Scientist: A methionine at the very start of the chain marks one edge of this site, which spans a helix, several strands and the C-terminal tail. The target is an 8-oxo-dGTP diphosphatase from Clostridiaceae, and the binder is a helical minibinder of 76 residues.

Target: MDRLIETIRRSSIQKVAAICYIVKYGKTLMLDRVKEPFSGYLVAPGGKKENNEDILSCIKREMYEETGIDIKEPELKVVTTEIGPDNYNWILYIFICDKFTGEVKESNEGKLVWVDIDRLDEERLNKIDKDLLPYVFSNKKYLIYLSYDEQKNCTIESIEELNL

Starting binder: SKLMALYRKRLLSYMRRIVEDGEELSEAEQDEIFEMLDALANSDDQSDIQFAENIVAILNDVAPDDVSKFMDRALQ

The predicted pose of the binder on its target:
């Protein structure tokens, strides 16, 4: 019991984010970032969860703010837990969504572009984002544990299927 | 061990219900979840310990009231 109590206390410092792959006719909406540190990389739209906000409210807010799109009934595909040096401790919720309204707007963070899902692994995504694509665009749901070393290299430590 | 593998499978089933379906846990379900987590957290197998840590991390976000209720009972 004492080890479990300590584990619960340690996880209270975690931060939470969400991203969503909007899907339309085999394409997904990506942000081509113009600002550092990820200038020239494609990322899925999303952002950090705010205090007193649930994750569904978070992803709906972030998608509207970043893209102008109102998503409906996003589907959770992957939850990551992410641990690294200097108290790096994150949960990332990764959604897909094919029901939405609104028009894509211009973004100060970069250019929004529709990219073929079948060719995402050929685009300039961060390595971990590429490694996760097969789990995101599958017919299953996953809990995935990620660790980062001192050089910020990411390792997939475990993959657990939630559809047991 | 075979017991720990069973606990992992049951915990994943609970996590799907909470995270995907938004189900509220009964007190009996809370007790079972935290008993399984305690067993995994005290395992000799590091992978069991890590699994318990991952589940706790998610529960703190998706079910903070249930975690708080457990902590209140455990610390009395």
């Amino acid at each position: 019991m004492d080890r479990l109590i300590e584990t619960i206390r340690r996880s209270s410092i975690q931060k939470v984010a969400a991203i969503c792959y909007i899907v339309k006719y085999g394409k997904t909406l990506m942000l081509d970032r113009v600002k550092e540190p990820f200038s020239g990389y494609l990322v899925a739209p999303g952002g950090k969860k705010e205090n007193n906000e649930d994750i569904l409210s978070c992803i709906k807010r972030e998608m509207y703010e970043e893209t102008g799109i109102d998503i409906k009934e996003p589907e959770l595909k992957v939850v990551t837990t992410e641990i690294g040096p200097d108290n790096y401790n994150w949960i990332l919720y990764i959604f897909i969504c094919d029901k939405f309204t609104g028009e894509v707007k211009e973004s100060n963070e970069g250019k929004l572009v529709w990219v073929d899902i079948d060719r995402l692994d050929e685009e300039r995504l961060n390595k971990i984002d590429k490694d996760l694509l097969p789990y995101v665009f599958s017919n299953k749901k996953y809990l995935i544990y990620l660790s980062y070393d001192e050089q910020k290299n990411c390792t997939i430590e475990s993959i657990e299927e939630l559809n047991l | 061990s075979k017991l720990m593998a069973l606990y992992r499978k049951r915990l994943l089933s609970y996590m799907r219900r909470i995270v995907e379906d938004g189900e509220e846990l009964s007190e009996a379900e809370q007790d079972e979840i935290f008993e399984m987590l305690d067993a995994l957290a005290n395992s000799d197998d590091q992978s069991d310990i890590q699994f318990a840590e991952n589940i706790v991390a998610i529960l703190n976000d998706v079910a903070p009231d249930d975690v708080s209720k457990f902590m209140d009972r455990a610390l009395q």

Colleague: Every structure and outcome here comes from computation, with no assay behind it. In the starting model, binder helix 1 lies near target L76, K141, E160 and L162. Helices 2 and 4 meet the target's N-terminal end, and helix 3 runs between its helix and strands.

Scientist: What is the expected effect of F51->Y, in binder helix 3?

Colleague: It is expected to diminish binding greatly. F51 rests against target E160, whereas the tyrosine variant cannot be placed reliably on the target. The added hydroxyl may be hard to accommodate. The starting design remains the running best.

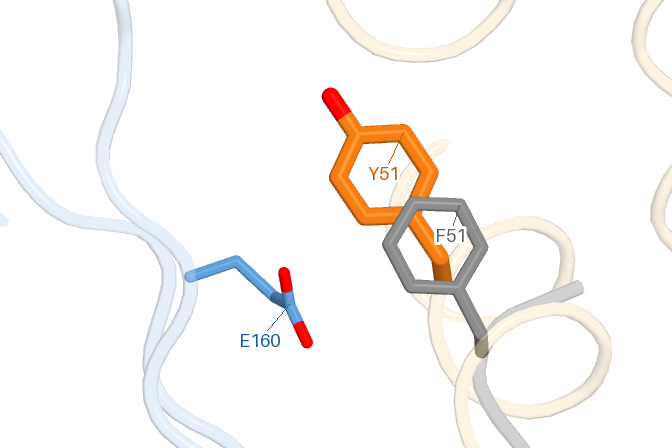
F51->Y beside target E160, with the old side chain gray, the new one orange and target residues blue. These views use one predicted model apiece and draw its polar contacts as dashes; the discussion ignores those that don't recur across predictions.

Scientist: Does L37->V, in helix 2, improve binding?

Colleague: No, predicted binding declines. Both side chains touch target L4, but valine is shorter and less suited to a helix, so it may support that contact less well. We keep leucine.

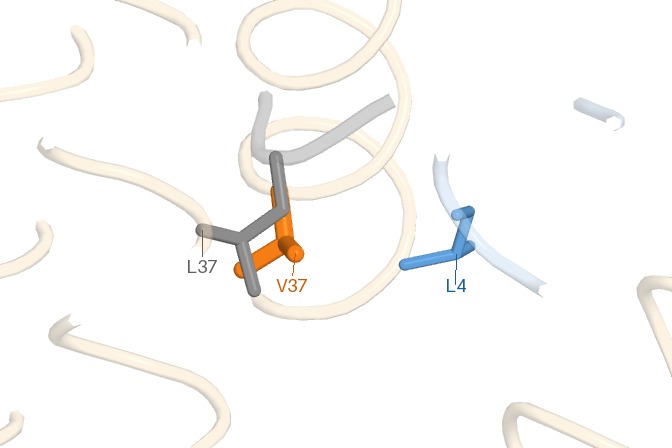
L37->V beside target L4.

Scientist: I need something at least as good as the running best. Does E20->I, in helix 1, clear that bar?

Colleague: Yes, and it is predicted to surpass it by far. E20 forms a salt bridge with target K141. Isoleucine gives that up but still touches K141 and adds target L76 and L162. Covering those leucines seems worth more than the charge pair. This variant becomes the running best.

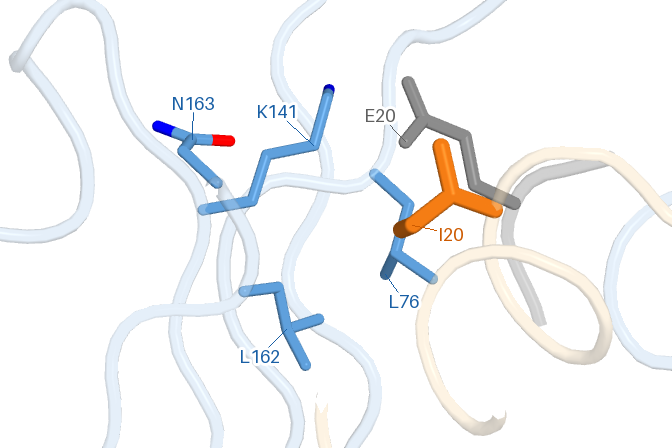
E20->I among target L76, K141, L162 and N163.

Scientist: Would V19->T, next door, destabilise the complex?

Colleague: Yes, it is likely destabilised severely. V19 only grazes target L76 and V79, and threonine just brushes L76 and L162. A hydroxyl may be unwelcome in these oily surroundings, though such faint contacts hardly explain so large a drop. Valine stays.

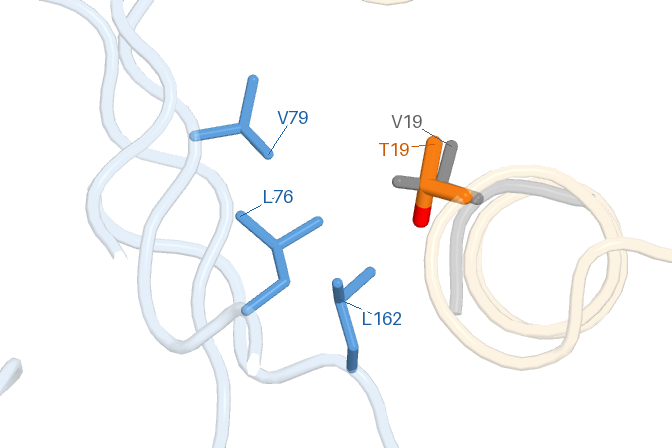
V19->T near target L76, V79 and L162.

Scientist: Can I order L75->F, in helix 4, without worrying about losing binding?

Colleague: No, binding likely drops. Leucine sits against target I5, and phenylalanine touches both I5 and R9. Elsewhere, binder Q50 loses a hydrogen bond to target Y145, so the larger ring may shift the fit. We leave it out.

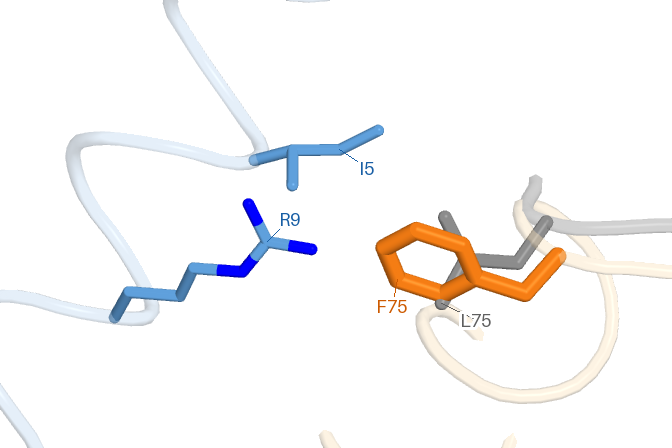
L75->F beside target I5 and R9.

Scientist: Are L12->H and V19->W together, both in helix 1, harmful or helpful?

Colleague: Neither, according to the prediction. L12 touches target E160 and L162, while histidine keeps L162 and hydrogen-bonds to the backbone of E161 and N163. Tryptophan reaches target L76, Y93 and L164, but binder I20 loses L76 and K141. Gains and losses may cancel, and the running best is unchanged.

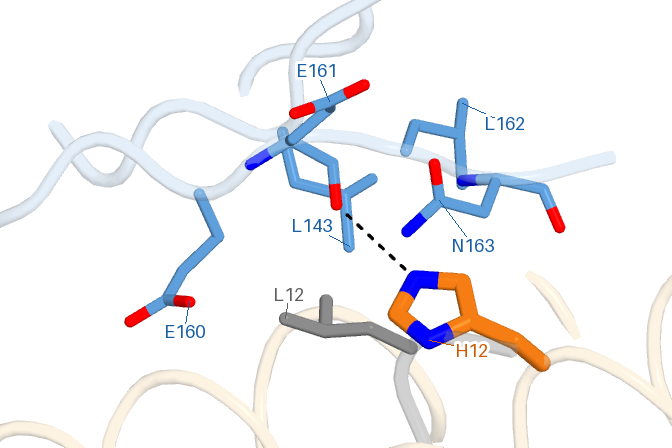
L12->H among target L143, E160, E161, L162 and N163.

Scientist: What should I expect from F51->H?

Colleague: Much weaker predicted binding. Histidine hardly reaches target E160, and binder I20 loses target L162. Since tyrosine also fares badly, this position seems to prefer a ring without polar groups. Phenylalanine stays.

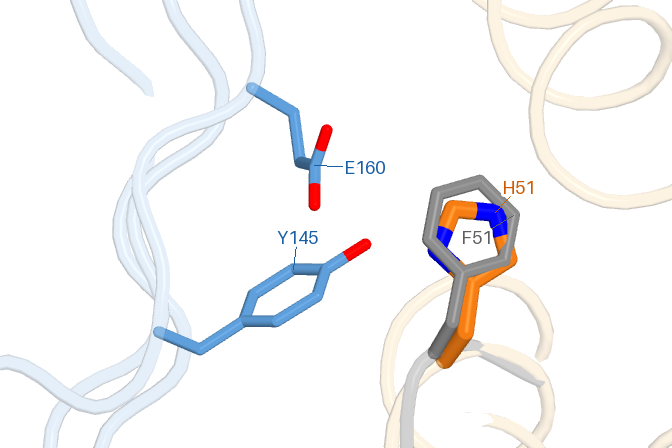
F51->H near target Y145 and E160.

Scientist: Does L12->Y improve on the running best?

Colleague: No, predicted binding falls sharply. Leucine lies against target E160 and L162, but with tyrosine the model finds no dependable binding arrangement. The longer, rigid side chain may not fit there. We keep L12.

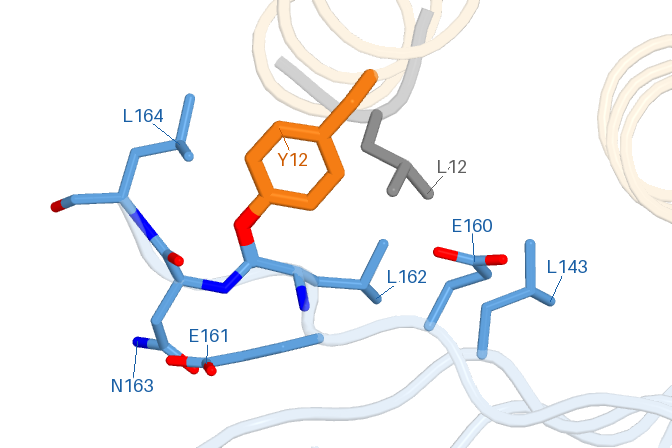
L12->Y near target L143 and the tail from E160 to L164.

Scientist: Does I20->R at least match the running best?

Colleague: No, it is predicted to fall far short. Isoleucine covers target L76, K141 and L162, while the arginine variant has no trustworthy placement. Like the original glutamate, arginine brings charge to a largely oily patch, and it may also repel K141. Isoleucine stays.

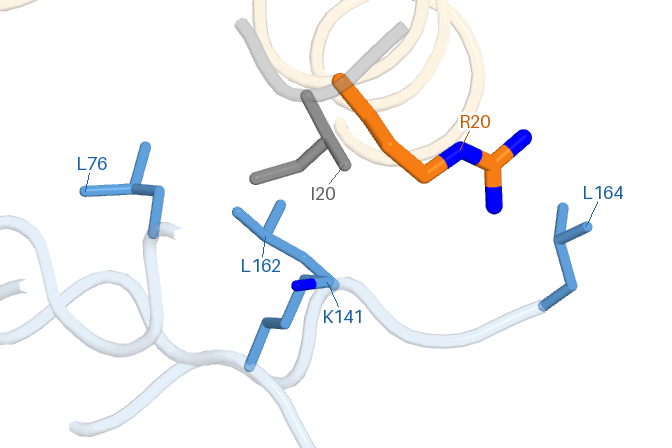
I20->R near target L76, K141, L162 and L164.

Scientist: Would E53->Q with A57->Q, both in helix 3, destabilise the complex?

Colleague: Yes, very substantially in the prediction. E53 touches target T7 and forms a salt bridge with R10, while the backbone of A57 hydrogen-bonds to target Q14. With both glutamines, the modelled complex is too uncertain to interpret, and neither edit can be blamed alone. Neither is kept.

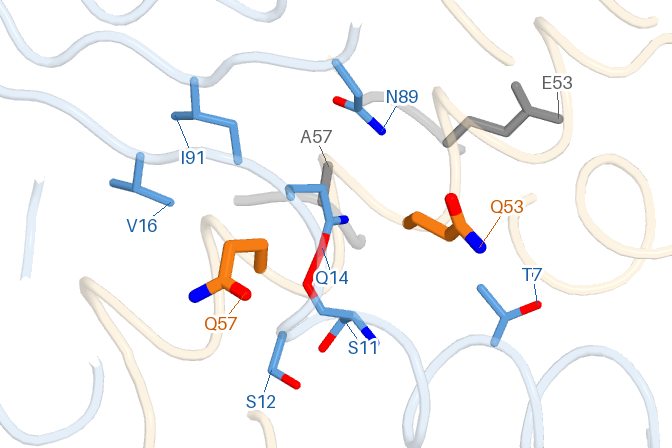
E53->Q and A57->Q near target T7, S11, S12, Q14, V16, N89 and I91.

Scientist: Is R16->H, in helix 1, safe to order?

Colleague: No, binding likely weakens. Arginine lies along target K141 and L162. Histidine keeps L162 and hydrogen-bonds to its backbone, but loses K141. That bond may not repay the shorter reach, so the edit is dropped.

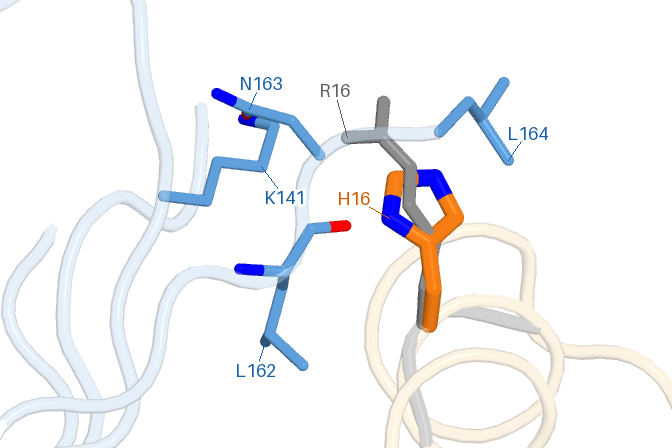
R16->H near target K141, L162, N163 and L164.

Scientist: Is R16->Y harmful or helpful?

Colleague: Helpful, by the prediction. Tyrosine also gives up target K141, but it lies along L162, N163 and L164, and binder S13 and R17 now meet L164 too. A ring larger than histidine's seems to suit this leucine-rich tail. This is the new running best.

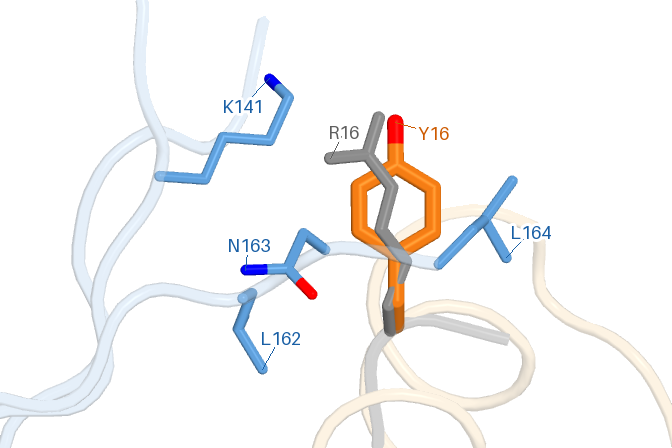
R16->Y near target K141, L162, N163 and L164.

Scientist: What is the expected effect of Q50->L, in helix 3?

Colleague: Essentially none is expected. Glutamine touches target Y145 and hydrogen-bonds to it, while leucine keeps only the touch. The bond appears dispensable when a nonpolar contact takes its place. The running best keeps Q50.

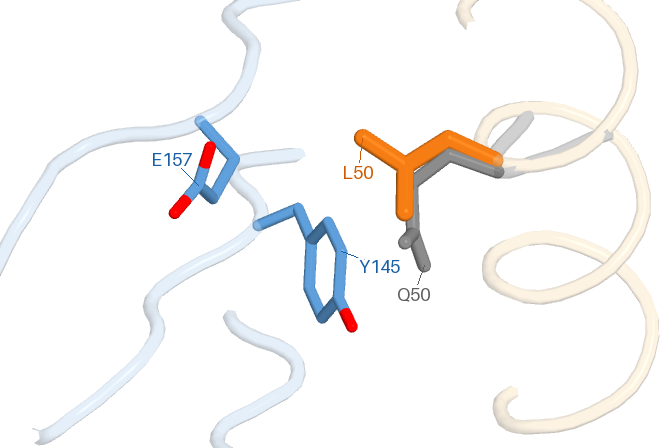
Q50->L near target Y145 and E157.

Scientist: With Y16 in place, does L12->Y improve binding?

Colleague: No, predicted binding again declines steeply. Position 12 moves from target E160 to L162, while binder Y16 loses target N163, and binder S13 and R17 lose L164. The tyrosine seems to disturb its neighbours' hold on the tail. Leucine stays.

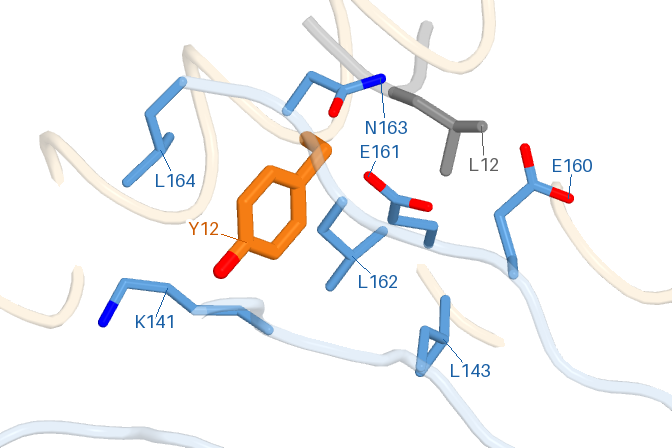
L12->Y near target K141, L143 and the tail from E160 to L164.

Scientist: Does E53->L with A57->R clear the bar?

Colleague: Yes, the pair is predicted to surpass the running best. Leucine gives up the salt bridge to target R10 but keeps T7 and adds R3 and L4. Arginine retains the backbone hydrogen bond to target Q14 and reaches T7 and I83. Broader coverage probably helps, though the credit cannot be divided. Both edits are carried forward.

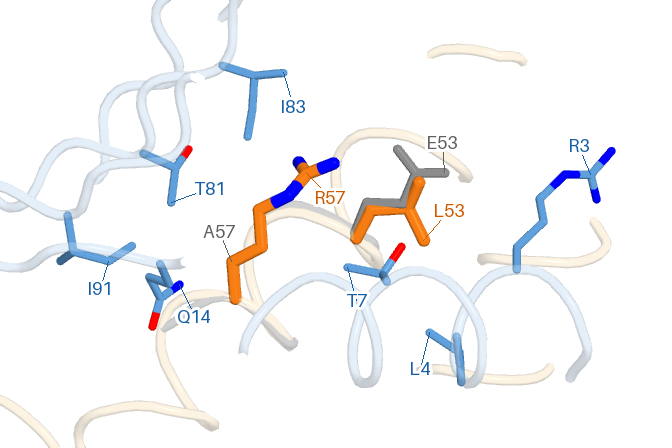
E53->L and A57->R among target R3, L4, T7, Q14, T81, I83 and I91.

Scientist: Would Y16->W with L53->D destabilise the complex?

Colleague: No, stability likely stays about the same. Tryptophan keeps target L162 but trades N163 and L164 for the stretch from L76 to V79, plus K141 and Y142. Aspartate loses target R3 and L4, keeps T7 and restores the R10 salt bridge. These could be equivalent arrangements, or one edit could mask the other. We keep Y16 and L53.

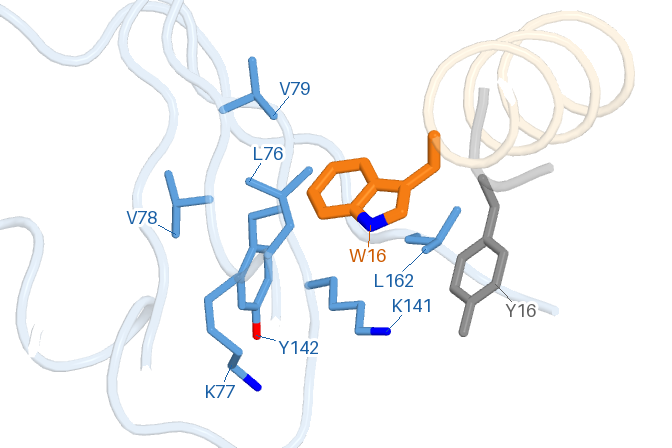
Y16->W among target L76, K77, V78, V79, K141, Y142 and L162.

Scientist: Can I order D38->S with A41->Y, in helix 2, without losing binding?

Colleague: No, binding likely drops. D38 touches target M1 and hydrogen-bonds to its backbone, whereas serine makes no lasting contact. A41 touches target L4, and its backbone bonds to R3. Tyrosine instead touches M1 and L4 and bonds to their backbones, while binder L37 loses L4. The lost aspartate or the added bulk could be responsible, and neither edit is kept.

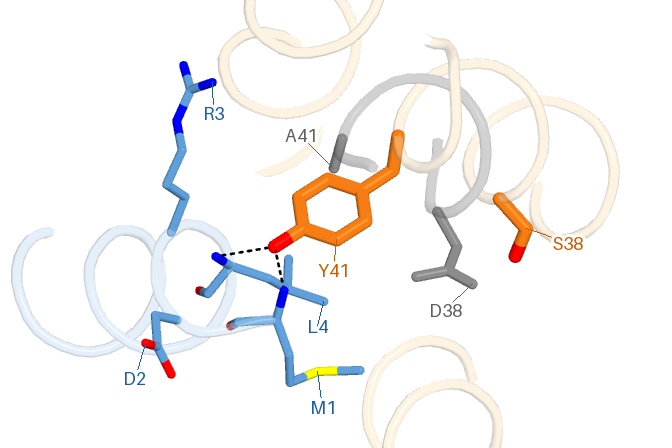
D38->S and A41->Y beside target M1, D2, R3 and L4.

Scientist: Which design comes out best overall?

Colleague: The one carrying E20->I, R16->Y, E53->L and A57->R. Its modelled interface is confident, and it is predicted to bind far better than the start.

Final binder: SKLMALYRKRLLSYMYRIVIDGEELSEAEQDEIFEMLDALANSDDQSDIQFALNIVRILNDVAPDDVSKFMDRALQ

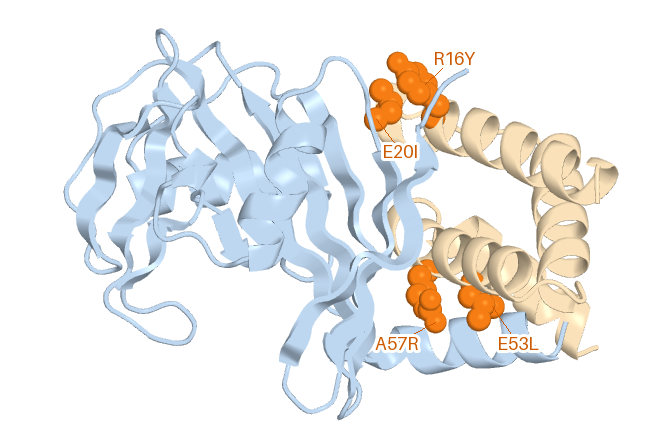
The whole final complex, with the target pale blue, the binder pale orange and side chains that differ from the start as orange spheres.

Scientist: So what does this target want from a binder?

Colleague: The predictions favor nonpolar cover for target L76 and the tail leucines, L162 and L164, with isoleucine at binder position 20 and a large aromatic at 16. Near target E160, they favor L12 and F51. Along the target's N-terminal end, they favor L37 and L75, D38 with A41, and L53 paired with R57.

The final model also has binder I58 against target V79, T81 and L143, binder D61 bonded to target K49 and Y93, and binder F70 and M71 against target I8, although no variant tests these.

The predictions argue against charge at binder position 20, threonine at 19, tyrosine at 12, histidine at 16, polar rings at 51 and paired glutamines at 53 and 57. An extra hydrogen bond or contact does not by itself improve predicted binding, especially when neighbouring residues lose theirs.